User: What surface does this antibody Fv cover on its target, a Gram-negative pili assembly chaperone from Prochlorococcaceae, or possibly one domain of it?

Target sequence: MKDLVTTSDTVIGSLCREVDGIRHRCRSLLEAMAKCNDESLSCRLKREFQQLSNRRIVLLETAKDMQSKGIEDKLSIAFLIEISSRPLAL

Starting heavy and light chains: VH: QVQLQESGGGLVQPRGSLKLSCAASGFTFSNYAMNWVRQAPGKGLEWVARIRDKDKNYATYYADSVRDRFTISRDDSQSMLYLQMNNLKTEDTGIYYCVRELFYIPSVYWGQGTTLTVSS VL: DIQLTQSPSSLAVSAGEKVTMNCKSSQNLFDEDYGLNMLAWYRQKPGQSPKLLIYWAMFQQSGVPDRFTGSGSGTDFTLTISSVQAEDLAVYYCKQDYSGQTFGGGTKLEIK

Backbone model:
Amino acid sequence: MKDLVTTSDTVIGSLCREVDGIRHRCRSLLEAMAKCNDESLSCRLKREFQQLSNRRIVLLETAKDMQSKGIEDKLSIAFLIEISSRPLAL
Amino acid sequence: QVQLQESGGGLVQPRGSLKLSCAASGFTFSNYAMNWVRQAPGKGLEWVARIRDKDKNYATYYADSVRDRFTISRDDSQSMLYLQMNNLKTEDTGIYYCVRELFYIPSVYWGQGTTLTVSS
Amino acid sequence: DIQLTQSPSSLAVSAGEKVTMNCKSSQNLFDEDYGLNMLAWYRQKPGQSPKLLIYWAMFQQSGVPDRFTGSGSGTDFTLTISSVQAEDLAVYYCKQDYSGQTFGGGTKLEIK
């Protein structure tokens, strides 16, 4: 099935949903920037993209720290790391 | 704060060997890919080697100019990055920088560098 | 191997002037999986380590002044400094991460 991220109410499930939302929003921002002719709007889109990309980096740091600390839910943490590492296009 | 401190540079004769070290602090070392970048005197920057983090099975990559002579390695328990350099050439002379990636953003944090001189 | 050619190799300007420098790649640096151009800009002040200014062709690294902007796509990229300051005396390098890692030869900026 498609979205393991949509089925969990745990803290890790919430983080997976946030990462997935970031990926979809970032893809939409890139598409919007490619079509944008207004410099002011383009600047705002770029800033949002950067903020979301930075947030995704923080989430990946968090997931790797959880993994290094040996938190018991190893499979869910490994999944969070995997989806946090995916390209925006996929 | 992220800190990277290189050491082990010095004067070596051609075909000699030397091992560089980089002590890392201020972050979880095992989470990040690491690189060596060098700069010959008065010249530009040259990437030398990369080692991935544990999630990528510590995969290693080398510039063609150093392949089979240099070995990058890491000790996550000590937060140390290493570069073993064998069969050194005068063209290997330069400042060697320890560099940390930030996942999708490569070469973000740089050490101060350590100087290697290979004199003929 | 991907080659990066920077131009000009050097230039000198007065404080307050606008500076534009270029980086040309032998191959397209747009990564379709990421939707991003895999090019970065670094500044190296005299006697110092390089510092990341711009990543993915157009995004400013944290702490970089707004006067530094990156633009371009594909094979042609530009770093612009809108109002040069004395502290901007440095060599500027572009770097690709599309396939392996390659630095350009650098552009030396001097302040008159």

Model: It covers a mostly helical face, centred on target Lys46 to Asp65, and reaches the C-terminal tail around Pro87. The light chain sits over Phe49 and Gln50, the heavy chain over Ile57, Glu61 and Lys64. Numbering runs sequentially along each chain, not by an antibody scheme. All structures and outcomes here are computed, and real binding may differ.

User: What does heavy N31H do, in CDR-H1?

Model: The variant comes out far behind in the prediction. Heavy Asn31 lies against target Lys64 and hydrogen-bonds to Asp65. With histidine, the complex has no reliable arrangement, so contacts cannot explain the drop. The starting design remains the parent sequence.

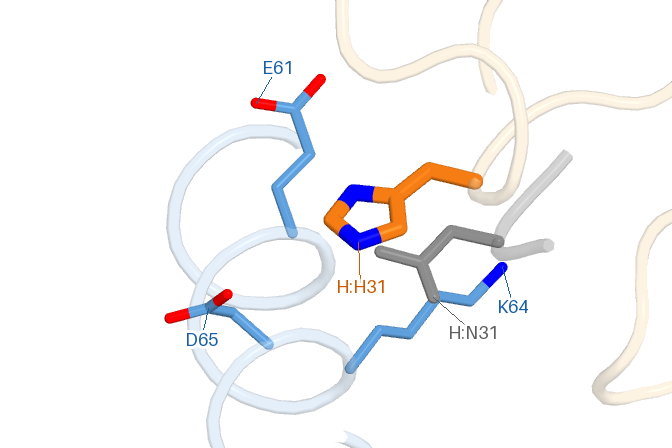
Heavy N31H near target Glu61, Lys64 and Asp65, with the old side chain gray, the new one orange and target residues blue. Throughout, dashed lines are the polar contacts of just the one model drawn; the text counts only contacts that most of the models share.

User: And heavy I105R, in CDR-H3?

Model: The modelled interaction gets much weaker. Heavy Ile105 makes a hydrophobic contact with target Ile57, and the arginine variant cannot be placed with confidence. A long, charged side chain probably suits that nonpolar spot poorly.

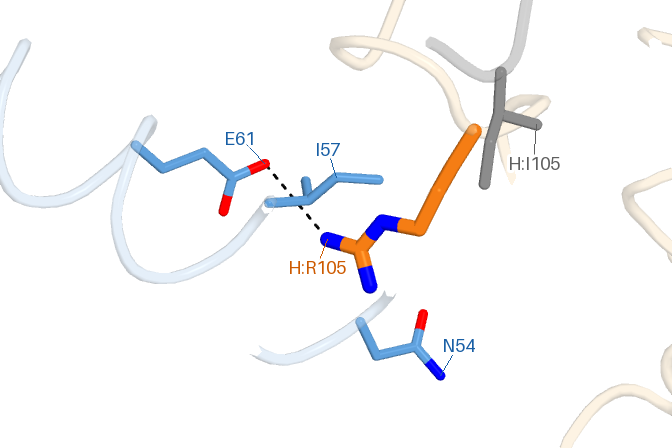
Heavy I105R with target Asn54, Ile57 and Glu61.

User: How about light W56E, in CDR-L2?

Model: It scores far below the parent sequence. Light Trp56 rests against target Phe49 and Ser53. The variant's placement is uncertain, but glutamate gives up a broad aromatic surface and would put a charge beside a phenyl ring, both plausible costs.

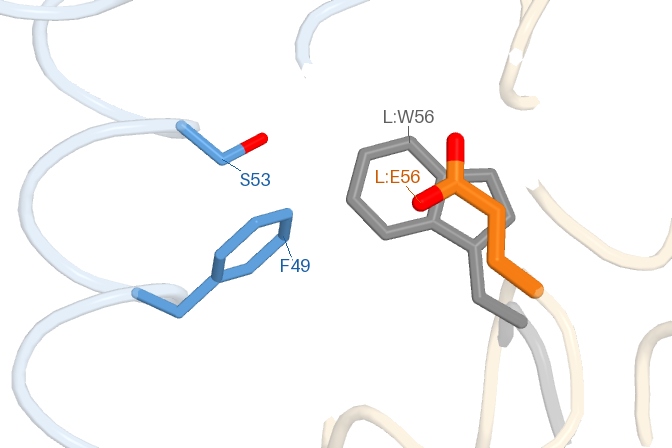
Light W56E with target Phe49 and Ser53.

User: What happens with heavy F103M, in CDR-H3?

Model: This one falls behind in the prediction. Heavy Phe103 spans target Ile57, Leu60, Glu61 and Lys64, whose side chains all offer nonpolar carbon. Methionine yields no dependable structure, though the result hints that a flexible hydrophobic chain cannot stand in for the flat ring.

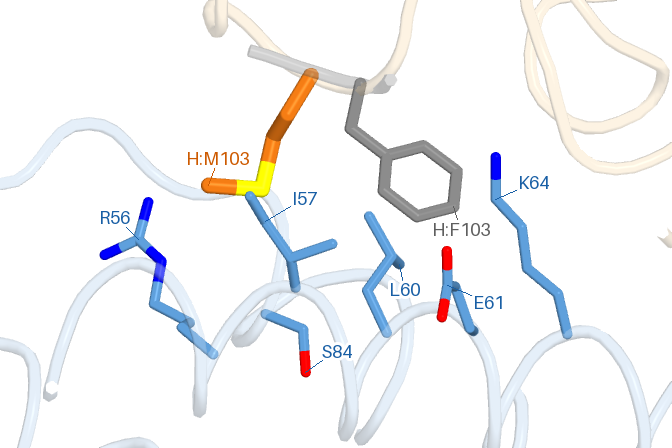
Heavy F103M with target Arg56, Ile57, Leu60, Glu61, Lys64 and Ser84.

User: And heavy F103H?

Model: It also scores below the parent sequence, and its position on the target is unresolved. Histidine keeps a ring, but a smaller, more polar one, which may cover target Ile57 and Leu60 less well. Heavy Phe103 stays.

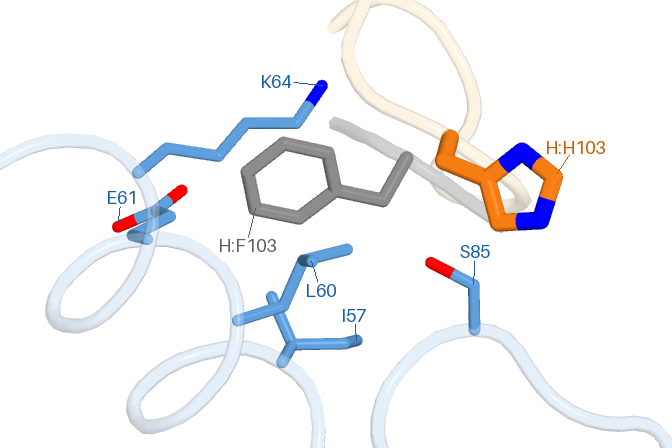
Heavy F103H with target Ile57, Leu60, Glu61, Lys64 and Ser85.

User: What about light L36F, in CDR-L1?

Model: The predicted interaction weakens sharply. Light Leu36 touches target Phe49, as light Trp56 and Phe59 do. No trustworthy arrangement emerges for the variant, so it is only an inference that another ring crowds this cluster.

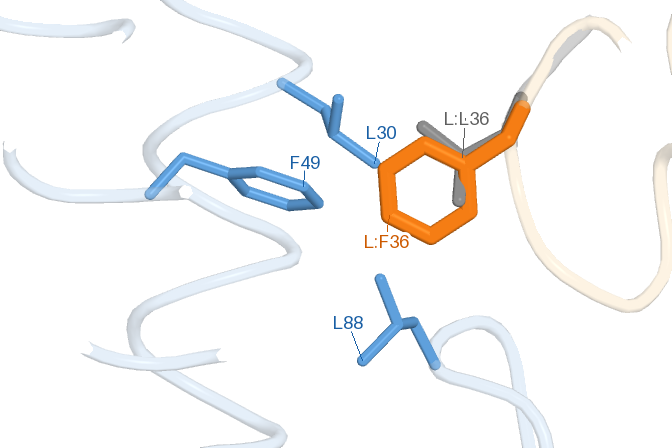
Light L36F, with the variant laid onto the earlier design's pose, near target Leu30, Phe49 and Leu88.

User: What does light Y34D do, in the same loop?

Model: The variant comes out far ahead in the prediction. Light Tyr34 lies against target Pro87. Aspartate keeps that contact and adds a hydrogen bond to the backbone of target Leu88, while heavy Tyr104 gains contact with target Ile57. A short carboxylate is a good acceptor for an exposed backbone NH, so it probably helps anchor the tail. Light Y34D joins the parent sequence.

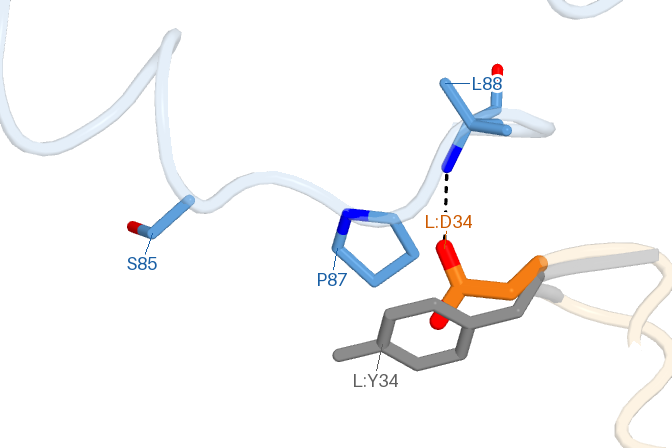
Light Y34D with target Ser85, Pro87 and Leu88.

User: On that background, how does heavy I105N fare?

Model: The modelled interaction gets weaker. Where isoleucine sits against target Ile57, asparagine only grazes it and Asn54. Heavy Leu102 loses Ile57 too, and heavy Phe103 loses target Glu61, although heavy Asn31 gains a backbone hydrogen bond with target Lys64. Ile105 seems to help seat its whole loop.

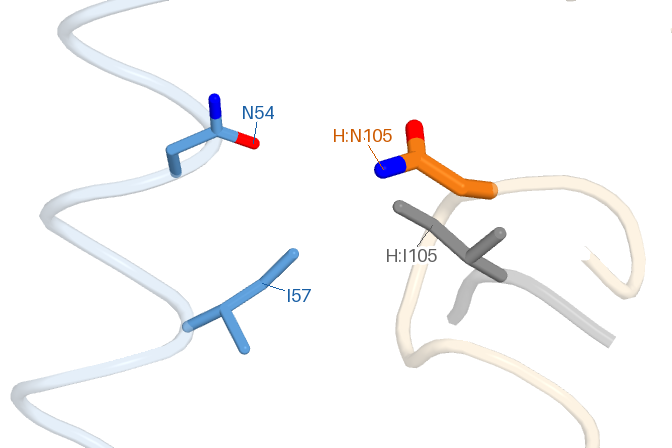
Heavy I105N with target Asn54 and Ile57.

User: And heavy Y32N, in CDR-H1?

Model: That replacement scores far below the parent sequence. Heavy Tyr32 hydrogen-bonds to target Glu61, which the shorter asparagine hardly reaches. The antibody shifts, with heavy Leu102 leaving target Ile57 and heavy Phe103 leaving Glu61 and Lys64. Tyrosine's reach and bulk probably matter along with its hydroxyl.

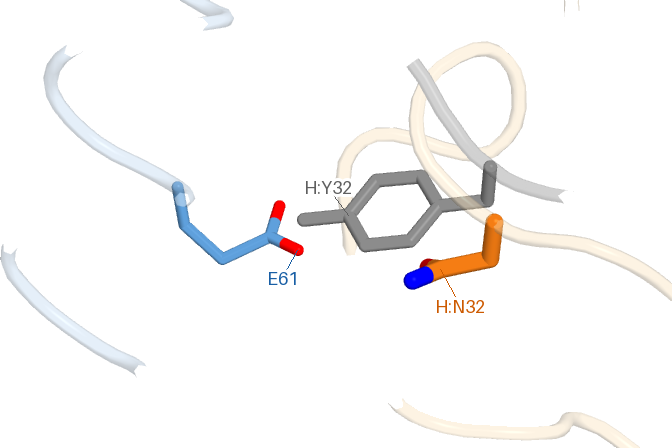
Heavy Y32N with target Glu61.

User: What about light G35N, in CDR-L1?

Model: It comes out behind in the prediction. Glycine and asparagine both merely brush target Leu30, but other contacts disappear: light Leu36 with target Phe49, light Trp56 with target Ser53, and the hydrogen bond from light Tyr55 to target Gln50. Glycine may allow a loop shape that keeps these residues in place.

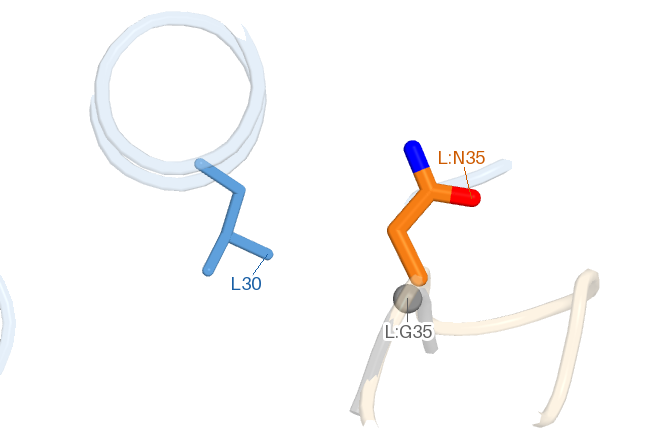
Light G35N with target Leu30.

User: What does heavy N31H do now, with light Asp34 present?

Model: This time it scores above the parent sequence. Histidine keeps the contact with target Lys64, rests against Asp65 instead of hydrogen-bonding to it, and forms a hydrogen bond to Ser68. Heavy Thr28 loses its own bond to Asp65. The ring's longer reach may explain the gain.

The earlier histidine variant differs only at light position 34, so the effect depends on background. Perhaps a better-anchored complex lets histidine settle, though the contacts do not establish that. The parent sequence now carries both replacements.

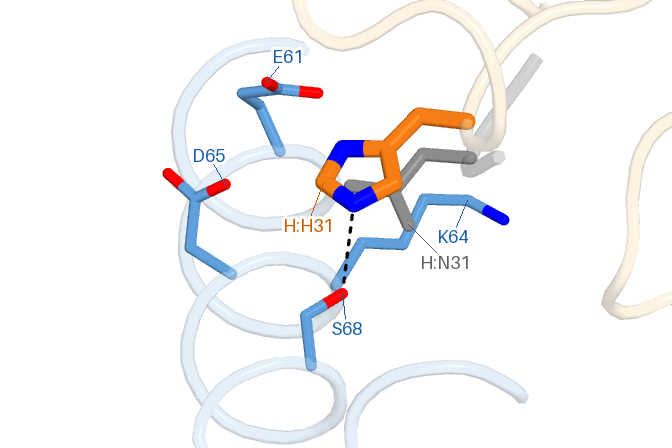
Heavy N31H with target Glu61, Lys64, Asp65 and Ser68.

User: How does heavy I105M compare?

Model: The predicted interaction is weaker. Methionine only skims target Ile57, and heavy Phe103 loses target Glu61 and Lys64. Heavy His31 gains a backbone hydrogen bond with Lys64 and light Phe59 reaches target Met33, without making up the difference. Taken with arginine and asparagine, this suggests that isoleucine's compact, branched shape matters as well as its hydrophobicity.

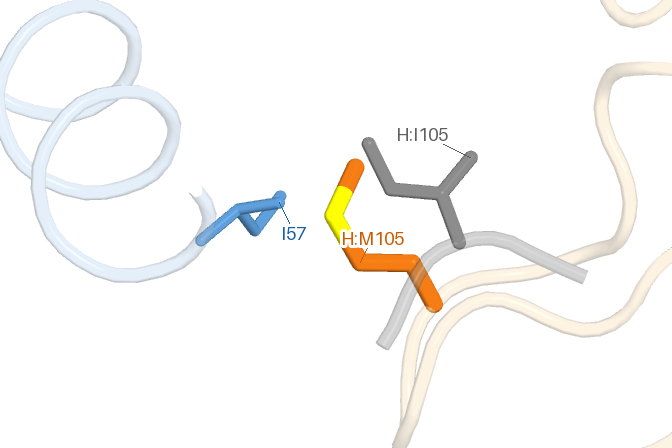
Heavy I105M with target Ile57.

User: And heavy H31D?

Model: The variant lands far behind in the prediction. Histidine's contacts with target Lys64, Asp65 and Ser68 give way to a complex too uncertain to read. Despite the nearby lysine, target Asp65 and Glu61 may repel an added carboxylate. Heavy His31 stays.

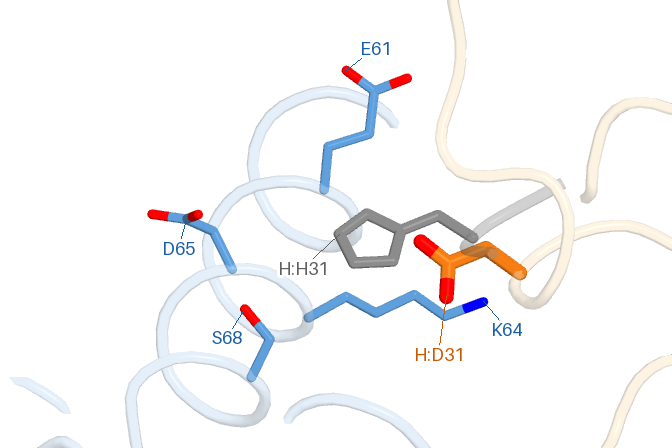
Heavy H31D with target Glu61, Lys64, Asp65 and Ser68.

User: What happens with heavy F103D?

Model: It scores below the parent sequence. Phenylalanine's broad contact shrinks to a glancing touch on target Lys64. Heavy Tyr104 loses target Arg56 and Ile57, and light Asp33 loses target Pro87. In exchange, heavy Leu102 reaches target Leu60, heavy His31 forms a backbone hydrogen bond with Lys64, and light Asp34 makes a salt bridge with target Arg86. These gains apparently cannot replace the ring's nonpolar coverage.

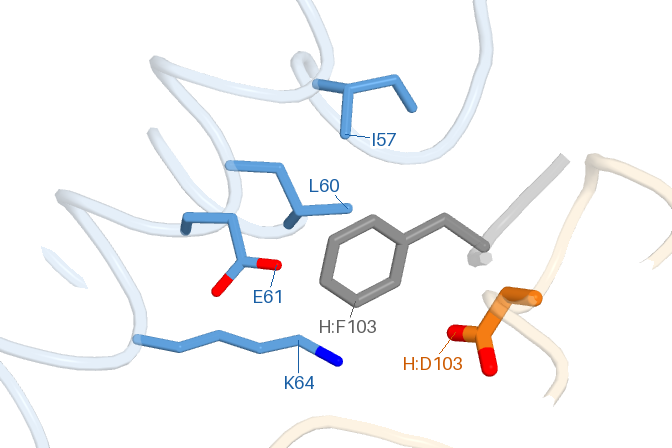
Heavy F103D with target Ile57, Leu60, Glu61 and Lys64.

User: And heavy F103W?

Model: The modelled interaction gets weaker. Tryptophan holds no consistent contact with the target, whereas phenylalanine spans target Ile57 to Lys64. The larger ring may not fit. With methionine, histidine and aspartate also behind, the site appears to select for size and shape together with nonpolar character.

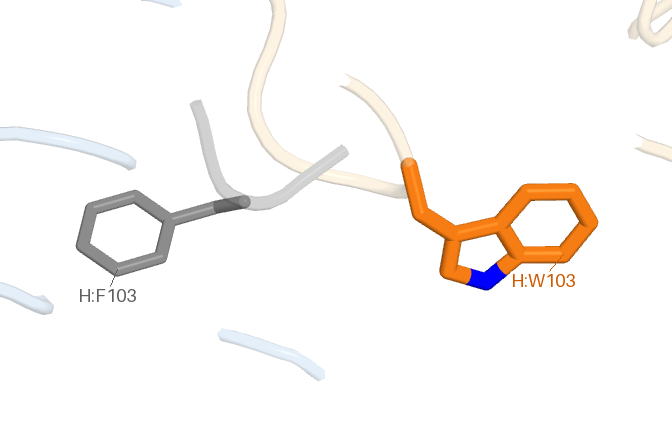
Heavy F103W, with the old binder laid onto the new pose and no target residue close enough to be drawn.

User: What about light Y55K, in the framework?

Model: It scores far below the parent sequence. Light Tyr55 hydrogen-bonds to target Gln50, and the lysine variant has no settled placement. Lysine can donate hydrogen bonds too, but it lacks the rigid ring that presumably positions the donor.

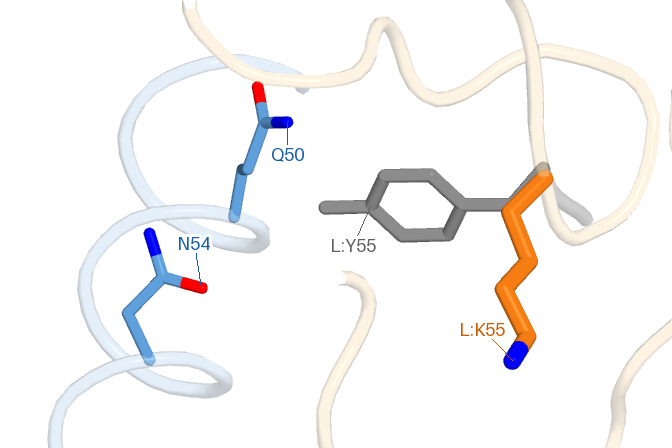
Light Y55K, with the variant laid onto the earlier design's pose, near target Gln50 and Asn54.

User: Which design is best overall?

Model: The one with light Y34D and heavy N31H. It comes out far ahead of the start in the prediction, with a confidently modelled interface.

Final sequences: VH: QVQLQESGGGLVQPRGSLKLSCAASGFTFSHYAMNWVRQAPGKGLEWVARIRDKDKNYATYYADSVRDRFTISRDDSQSMLYLQMNNLKTEDTGIYYCVRELFYIPSVYWGQGTTLTVSS VL: DIQLTQSPSSLAVSAGEKVTMNCKSSQNLFDEDDGLNMLAWYRQKPGQSPKLLIYWAMFQQSGVPDRFTGSGSGTDFTLTISSVQAEDLAVYYCKQDYSGQTFGGGTKLEIK

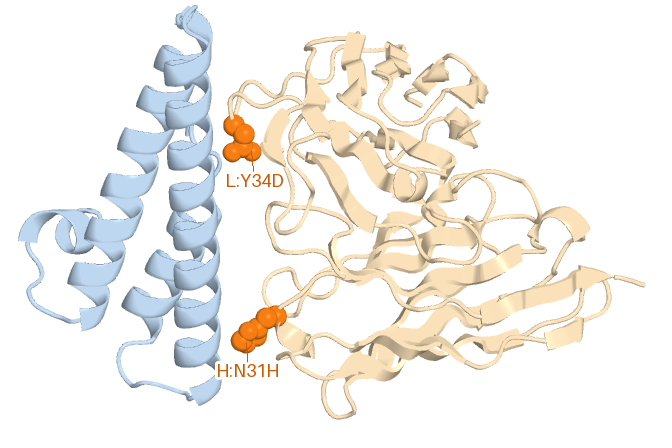
The whole final complex, with the target pale blue, the binder pale orange and the side chains that differ from the start as orange spheres.

User: So what does this target want from a binder?

Model: The predictions favor closely fitted nonpolar side chains on its helical face. Around target Ile57 and Leu60, that means phenylalanine at heavy 103 and isoleucine at heavy 105, flanked by heavy Leu102 and Tyr104. Around target Phe49, it means leucine at light 36 and tryptophan at light 56, with glycine at light 35 apparently supporting the fit.

For polar contacts, they favor tyrosines at heavy 32 and light 55, reaching target Glu61 and Gln50. Aspartate at light 34 engages the tail's backbone, alongside light Asp33, and with it present, histidine at heavy 31 reaches target Ser68. Heavy Asp53 and Asp55 form salt bridges with target Lys64, though no variant tests them.

The predictions argue against putting charge on the hydrophobic patches, enlarging the side chains fitted there, replacing those tyrosines with shorter or more flexible residues, and placing an acid at heavy 31 beside target Asp65.